Q: How does a binder grip a surface where greasy side chains lie among charged ones? The target is a YcgL domain-containing protein from Psittacicella, and the binder is a nanobody.

Target sequence: MLVSVYVTKDSKFFLYVPFNPKFKNNLELYEDIPTEVKAKFKDGRFIKTINIKEKKLVQISNEEEFNQALANNGFYLFKIDESFVEKQIQQHLKTK

Starting nanobody: EVQLVESGGGLVQAGGSLRLSCVASGINFSSAILAWYRQPPGNERDWVATITPERTYYADSVKGRFTVSRDNAKNTLYLQMNSLEPEDTATYYCWDNIHDIWGQGTLVTVSS

A model of the two together, with the target as the first chain:
């Protein structure tokens, strides 16, 4: 499954969405994403498209939450702050 | 483009010290969230330390011995490693959390 990754201009918020080649990275074409979420990324940037079946998601702090959000809502939005970094570290330690 | 280049690895005797550098390009370094990881021979990659604009975090196995720091003017992340032990032998990588980009790594070998 391919996903596209976007970040806000201040680099604090991240949005993961299912890849759609017809949209050419235009977030406005995603009807399932709330307008207030898309507005947050207006001045942001596209980072990459990744295959989540083939790559370990080191940036994600909770893979179950991520998978459920994509399946149920059609996107996953998170903020990288100190609490998120701490959870991310704990997830990396668990996979030992 | 975002690039991370580690350097400073080498052979050191137990009890010795070594400083690793990671030079970053193509990022806003002062707002970056950066980390050091290490991969011991034949093992999985282990978290060592993380630095945010606000604070630093360390794995229990390195607390008090390793210090992460940065020089924003040089776009360089440092790892000062003191009181090195043979168990610290690994390839050390820097990681840019925001871009999910890794350096190529630098090898540290600690002999007894």
């Amino acid at each position: 499954m391919l996903v596209s990754v976007y970040v806000t201009k201040d680099s604090k918020f991240f949005l993961y969405v299912p890849f759609n080649p017809k949209f050419k990275n235009n977030l406005e074409l995603y009807e399932d994403i709330p307008t207030e979420v898309k507005a947050k990324f207006k001045d942001g940037r596209f980072i990459k498209t990744i295959n989540i079946k083939e790559k370990k998601l080191v940036q994600i702090s909770n893979e179950e939450e991520f998978n459920q959000a994509l399946a149920n809502n059609g996107f996953y939005l998170f903020k990288i702050d100190e609490s998120f970094v701490e959870k991310q570290i704990q997830q990396h330690l668990k996979t030992k | 483009e975002v690039q991370l280049v580690e350097s400073g690895g080498g052979l050191v005797q137990a009890g010795g010290s070594l400083r690793l550098s990671c030079v970053a390009s193509g990022i806003n370094f002062s707002s970056a969230i950066l980390a050091w990881y290490r991969q011991p021979p034949g093992n999985e990659r282990d978290w060592v330390a993380t630095i945010t604009p606000e604070r630093t975090y360390y794995a229990d196995s390195v607390k008090g011995r390793f210090t992460v720091s940065r020089d924003n003017a040089k776009n360089t992340l440092y790892l000062q490693m003191n009181s090195l032990e043979p168990e610290d032998t690994a390839t050390y990588y820097c990681w840019d959390n925001i871009h999910d980009i890794w350096g190529q790594g630098t090898l540290v070998t600690v002999s007894s």

A: It has to cover nonpolar surface on the target's helix, strands and loops without stranding the polar groups nearby. All structures and binding effects here are computed, not measured. Numbering runs sequentially along each chain, rather than by an antibody scheme.

Q: Each round makes swaps in the nanobody and is compared with the template, the best design so far. Which way do N97F and I98T, in CDR3, shift affinity?

A: Downward; predicted affinity drops. Originally both positions hydrogen-bond through their backbone to target Q59, while N97 also bonds to target Q88 and I98 rests on target S11 and F14. The variant has no reliable modelled placement, so neither swap can be singled out.

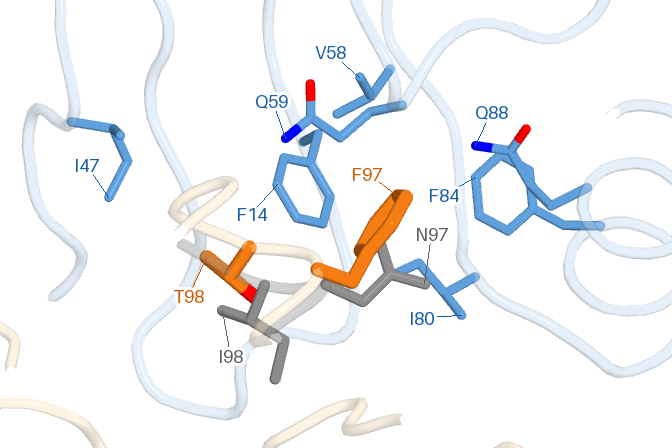
N97F and I98T near target F14, Q59 and Q88, with old side chains gray, new ones orange and target residues blue. Each close-up shows one of several predicted models, with close polar atoms joined by dashes; the description keeps to bonds found in a majority of the models.

Q: Is complex formation favoured or disfavoured by N97L alone?

A: Favoured, the prediction says. Leucine gives up the hydrogen bond to target Q88, keeps the backbone bond to Q59, and packs against F84 and Q88. This stretch of helix apparently suits a nonpolar neighbour. N97L enters the template.

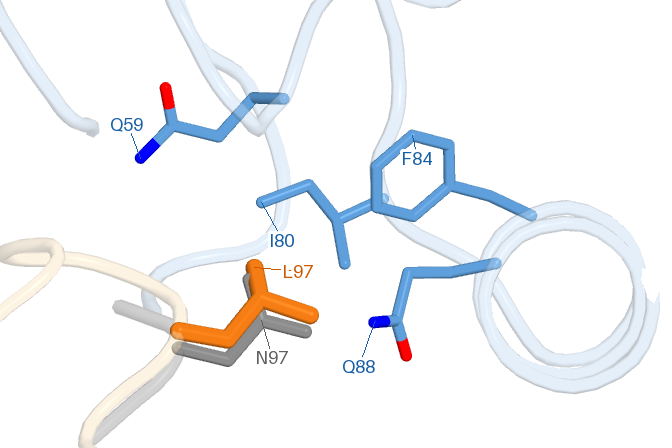
N97L beside target Q59, F84 and Q88.

Q: Do N28Y in CDR1 and Y57R in CDR2 improve or worsen binding?

A: They improve predicted binding. N28 only grazes target K9 and R45, whereas tyrosine lies against both and hydrogen-bonds to the D43 backbone. R57 trades tyrosine's helix packing and its bond to target E82 for a salt bridge with E86. Either swap could be responsible, and both are carried forward.

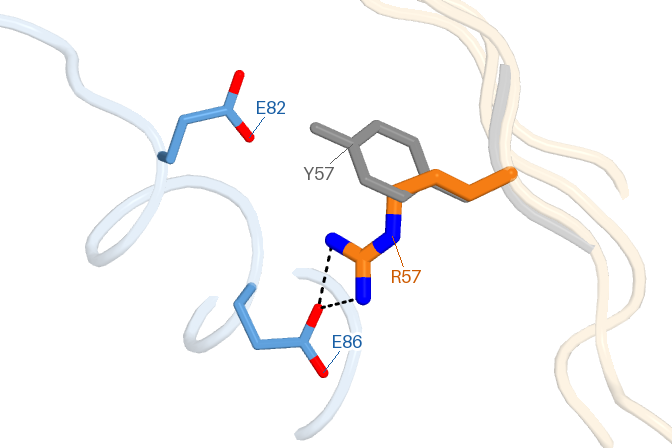
Y57R near target E82 and E86, with the old binder laid onto the new pose.

Q: Where do S31R in CDR1 and D100H in CDR3 send affinity?

A: Down, by the prediction. Arginine moves serine's hydrogen bond from the target's K9 backbone to that of D10. Histidine loses aspartate's bond to target H92 and leans on V58 instead. This round alone cannot separate the effects, and the template stays.

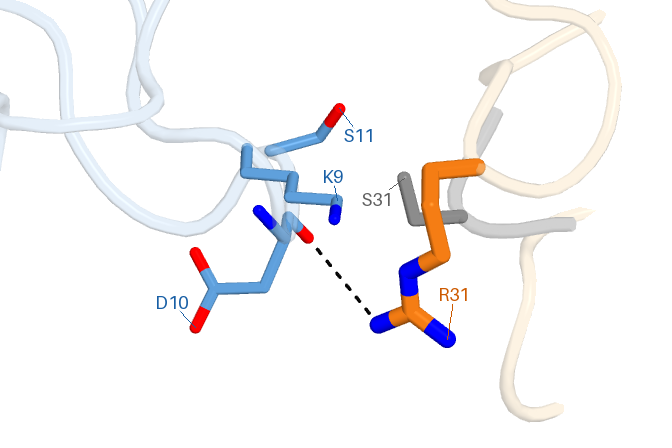
S31R beside target K9, D10 and S11.

Q: Does S31R by itself favour or disfavour the complex?

A: Neither; predicted formation is about unchanged. Arginine again bonds to the target's D10 backbone, perhaps making up for the bond lost to K9, though it sits near the like charge of K12. That points to D100H as the likelier cost in the previous pair. The template keeps serine.

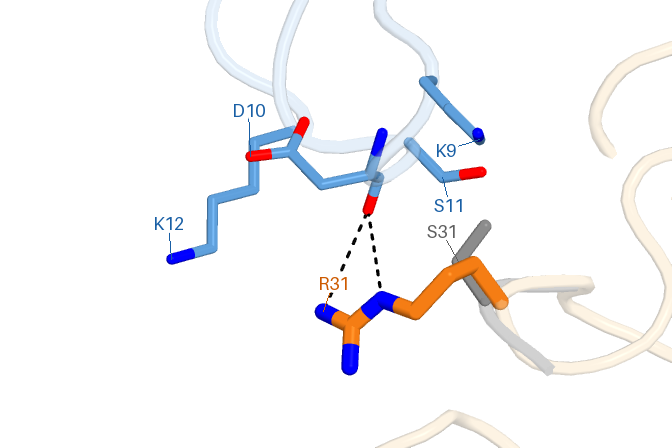
S31R among target K9, D10, S11 and K12.

Q: Do I27E and Y28K in CDR1 strengthen or weaken binding?

A: Neither; the pair looks neutral in the model, so the template stands. I27 only brushes target R45, but Y28 has packing on K9 and R45 and its bond to D43. Neither replacement holds a steady contact. The contacts don't explain why this costs so little, but tyrosine seems dispensable here.

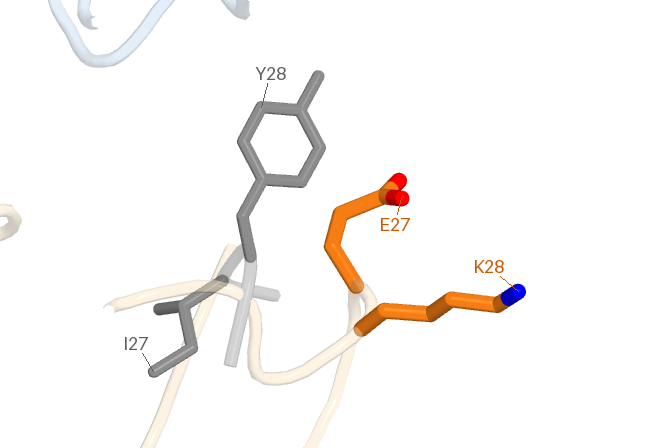
Y28K and I27E, with the old binder laid onto the new pose and no target residue close enough to draw.

Q: In which direction do S31T and I98E move affinity?

A: Sharply downward, as computed. Threonine bonds to target S11 but loses serine's hold on K9 and D10. Glutamate stays against target V7 and F14, where isoleucine packs, and gains a bond to S11 and a salt bridge with R45. Putting a charge against nonpolar residues may cost more than those bonds repay, though either swap could be at fault. Both are dropped.

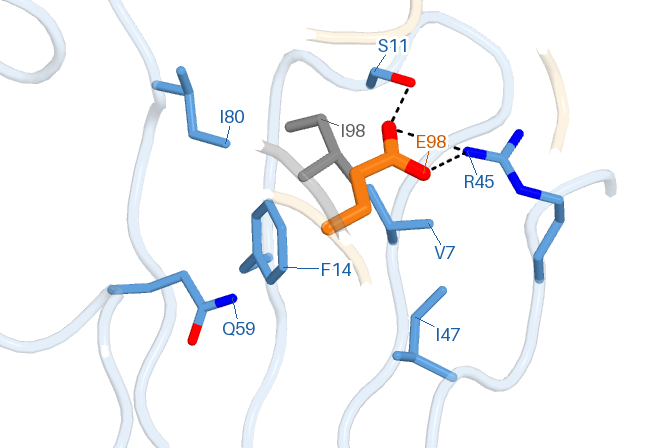
I98E among target V7, S11, F14 and R45.

Q: Is the complex favoured or disfavoured by S31L?

A: Strongly disfavoured in the prediction. Leucine keeps the packing on target D10 and the backbone bond to S11, but the bond to the K9 backbone goes, as do binder G26's and Y28's bonds to the target. Serine and arginine can both donate a side-chain hydrogen bond to this loop; leucine cannot, which probably matters. Serine stays.

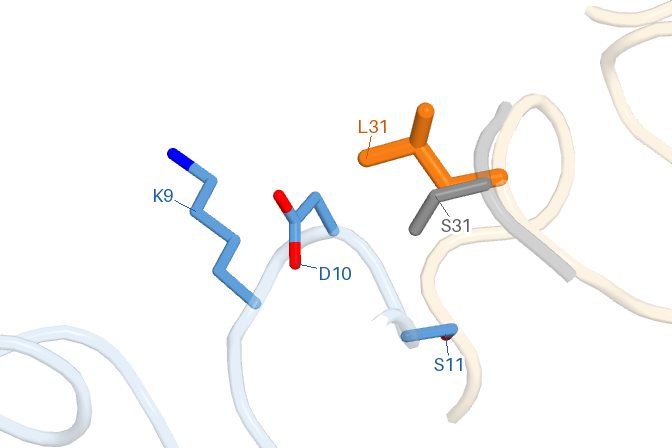
S31L against target K9, D10 and S11.

Q: Do R57K and L97F help or hurt binding?

A: They hurt predicted binding, and neither is kept. Lysine preserves the salt bridge with target E86. Phenylalanine extends leucine's packing, now on target V85 and Q88, to F14, I80 and F84, while binder W95 loses Q88. The ring may crowd its neighbours, although it is not tested alone. Touching more of the target is no guarantee of a gain.

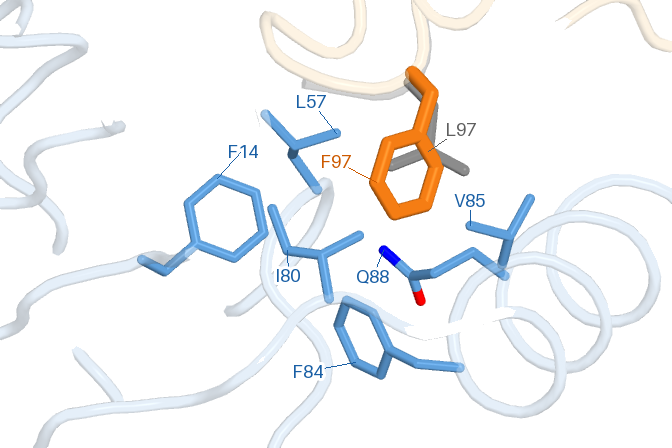
L97F among target F14, I80, F84, V85 and Q88.

Q: Which way does I27M shift affinity?

A: Neither way; predicted affinity holds about level. Methionine skims target R45 just as isoleucine does, so this peripheral position seems to contribute little. The template is unchanged.

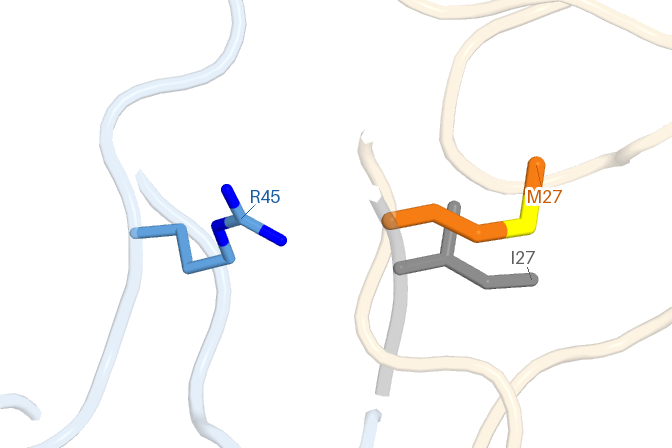
I27M near target R45.

Q: Do I98N and D100E favour or disfavour complex formation?

A: They heavily disfavour it, by computation. Asparagine loses isoleucine's contact with target V7 and puts a polar amide against F14 and I80. The longer glutamate leaves target H92 for L57, V58 and Q59. New backbone bonds form, but binder S31 loses those to target K9 and S11. The blame cannot be divided, and both swaps are discarded.

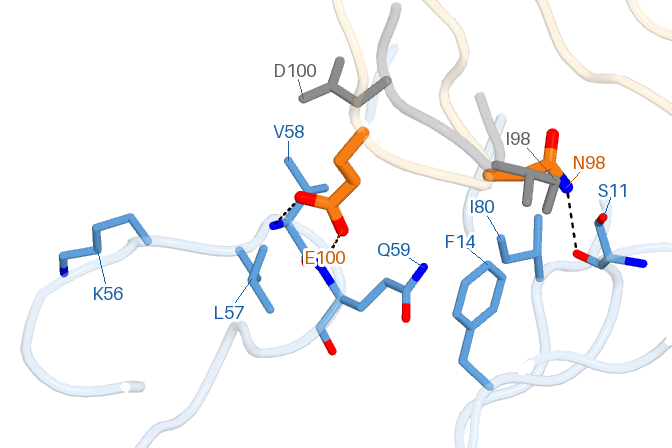
I98N and D100E near target S11, F14, V58, Q59 and I80.

Q: Does Y28W improve or worsen binding?

A: Neither, going by the model. Tryptophan still covers target K9 and R45 and adds G44, but lacks the bond to the D43 backbone. That bond again looks optional. Tyrosine remains in the template.

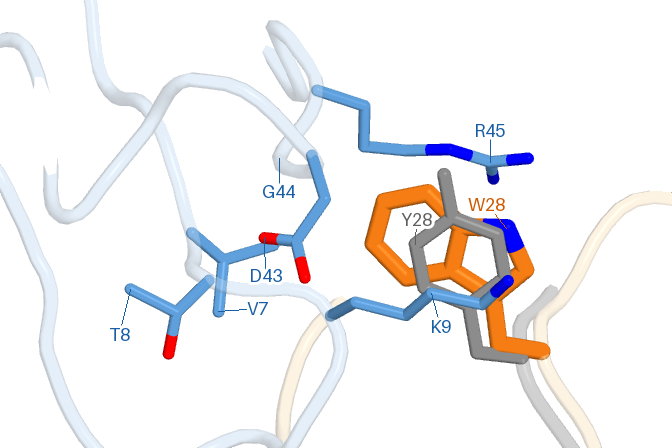
Y28W beside target K9, D43, G44 and R45.

Q: How does affinity move with S31L and L97N?

A: Steeply downward, the prediction says. The swaps remove serine's hydroxyl from the target's K9 loop and leucine's packing from V85 and Q88. No dependable pose emerges, so the new contacts are unknown. The result fits the earlier single swaps at both positions, and the template stands.

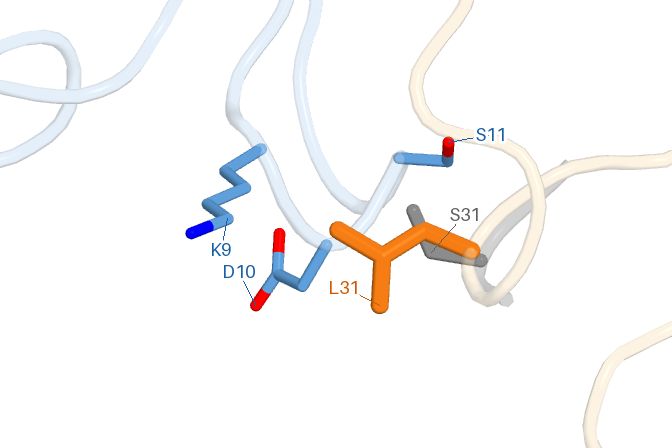
S31L near target K9, D10 and S11, with the variant laid onto the earlier design's pose.

Q: Is complex formation favoured or disfavoured by L97G?

A: Greatly disfavoured, as modelled. Glycine has no side chain to lay on target V85 and Q88 and scarcely reaches F84; binder Y37 also loses its bond to the target's I89 backbone. Lost packing and a floppier CDR3 are plausible causes. Leucine stays.

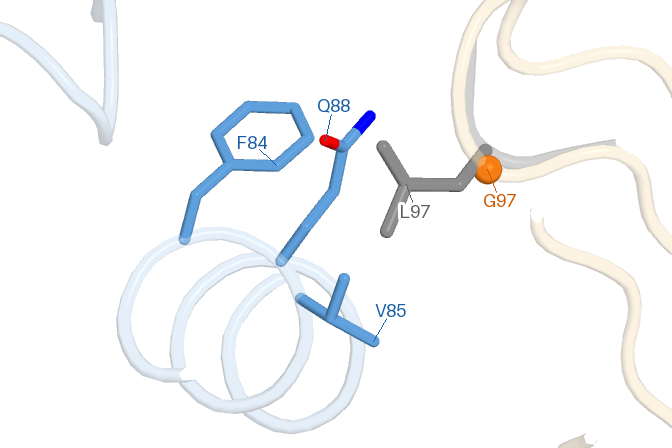
L97G beside target F84, V85 and Q88.

Q: Do Y28D and S31K improve or worsen binding to the target?

A: They worsen predicted binding greatly, and neither is retained. Y28 and S31 both hold the target around K9, and with these replacements the binder finds no convincing placement. Aspartate near target D43, or lysine near K9, could meet repulsion, but that is conjecture without a pose.

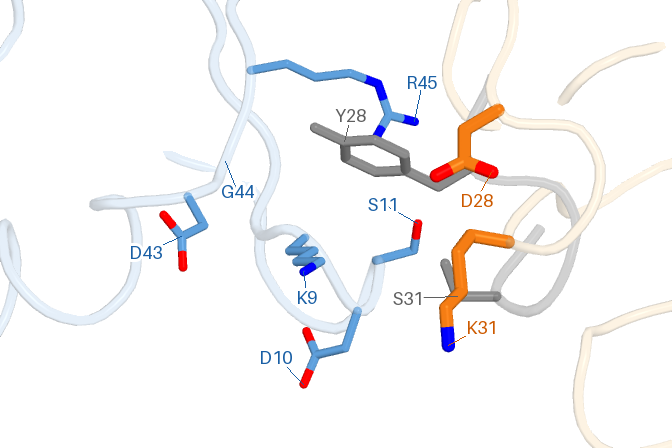
S31K and Y28D near target K9, D10, S11, D43 and R45.

Q: In which direction do T50I and R57K, in CDR2, push affinity?

A: Neither; expected affinity is about the same. Isoleucine packs on target I89 as threonine does, and lysine keeps the E86 salt bridge. Lysine's apparent harmlessness makes L97F the likelier culprit in their earlier pairing. The template stays.

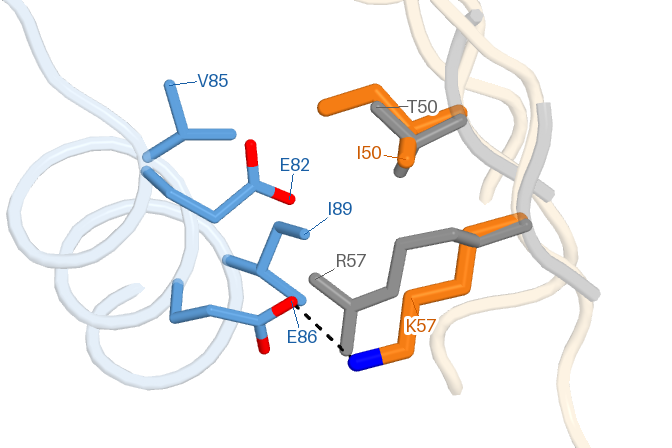
T50I and R57K along target E82, V85, E86 and I89.

Q: Do W95Y and H99D in CDR3 favour or disfavour the complex?

A: They strongly favour it, by the prediction. W95 packs on target Q88, I89 and H92, whereas the smaller tyrosine concentrates on H92 and adds a hydrogen bond there. Aspartate exchanges histidine's packing on target I47 for a salt bridge with R45. Binder I27 also settles on target R45, and binder W47 on target L93. Better polar pairing may explain the gain, but neither swap is isolated. Both join the template.

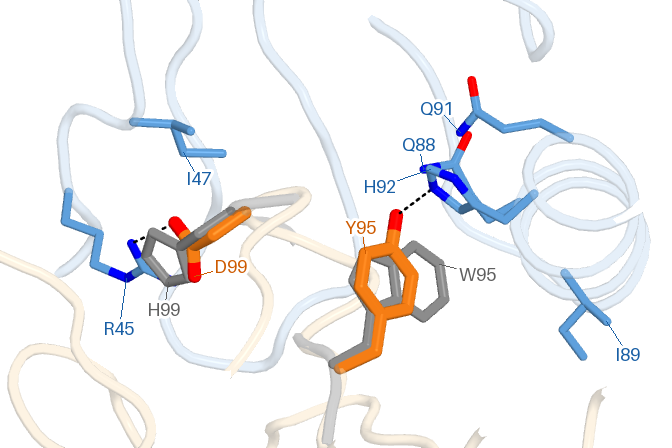
W95Y and H99D near target R45, I47, Q88, I89 and H92.

Q: Does D100Q improve or worsen binding?

A: It worsens predicted binding. In this template, aspartate makes a salt bridge with target K55 and a hydrogen bond to H92. Neutral glutamine loses both and bonds to target K48 instead. Histidine and glutamate also abandon H92, so aspartate's short reach may matter along with its charge. D100 stays.

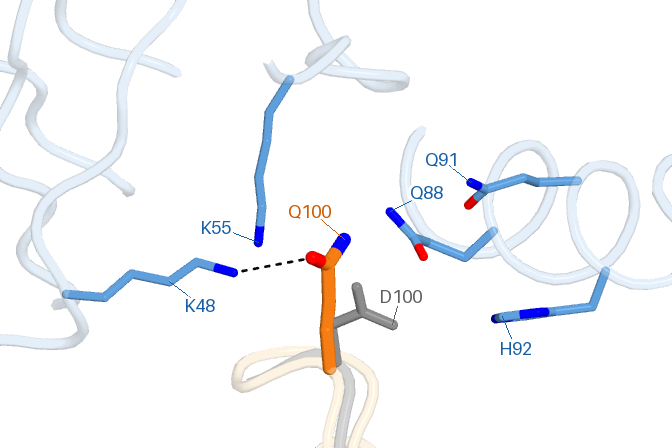
D100Q among target K48, K55 and H92.

Q: Which way do I27Q and T50F shift affinity?

A: Downward; affinity likely drops in the model. Glutamine loses isoleucine's packing on target R45. Phenylalanine adds target V85 to threonine's contact with I89, but binder W47 loses L93. The ring may be too bulky, though the pairing leaves that open. Neither is kept.

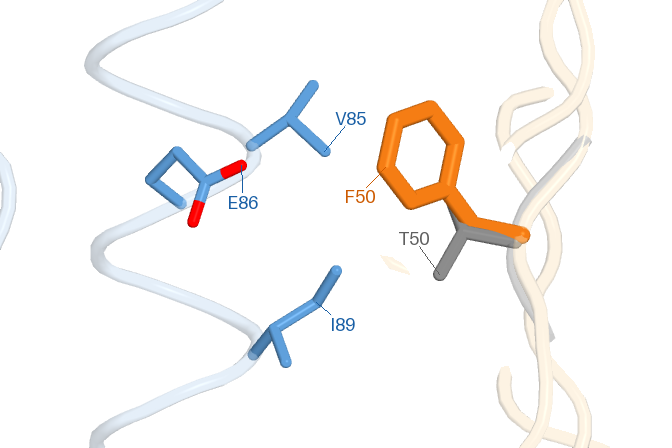
T50F beside target V85, E86 and I89.

Q: Which design comes out best overall?

A: The template carrying N28Y, Y57R, W95Y, N97L and H99D. Its predicted binding is far better than the starting nanobody's, and its interface is modelled with confidence.

Final nanobody: EVQLVESGGGLVQAGGSLRLSCVASGIYFSSAILAWYRQPPGNERDWVATITPERTRYADSVKGRFTVSRDNAKNTLYLQMNSLEPEDTATYYCYDLIDDIWGQGTLVTVSS

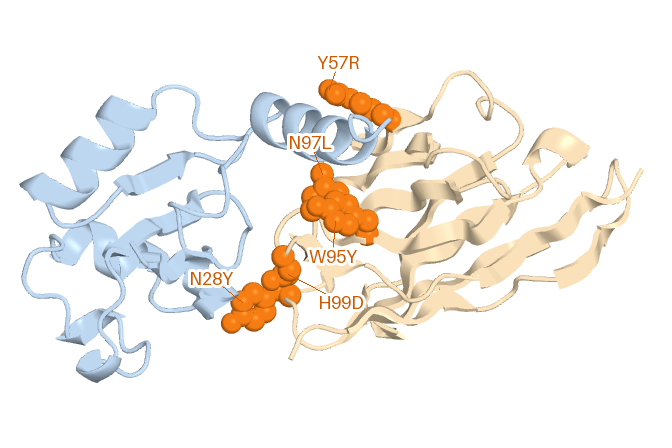
The whole final complex, with the target pale blue, the binder pale orange and side chains that differ from the start as orange spheres.

Q: What does this target want from a binder?

A: The predictions favour a nonpolar centre with well-placed polar partners around it. Binder position 97 does best with leucine against target V85 and Q88. I98 covers target V7, F14, I80 and F84, and every variant with a polar residue there fares worse, though always alongside another swap. Framework Y37 and W47 cover the target helix around I89 and L93.

Around that centre, the predictions favour Y95 bonding to target H92 and D99 facing target R45, judged as a pair, and D100 bridging target K55 and H92. Binder position 31 appears to need a hydrogen-bond donor for the target's K9–D10 backbone, with serine sufficient and arginine tolerated. Binder positions 27, 28 and 57 look more forgiving, and R57's salt bridge is absent from the final model.

The predictions argue against leucine at binder position 31, glycine at 97 and replacing the aspartate at 100, and less firmly against phenylalanine at 50 or 97. Extra contacts seem to pay only when the side chain's size and polarity suit the spot.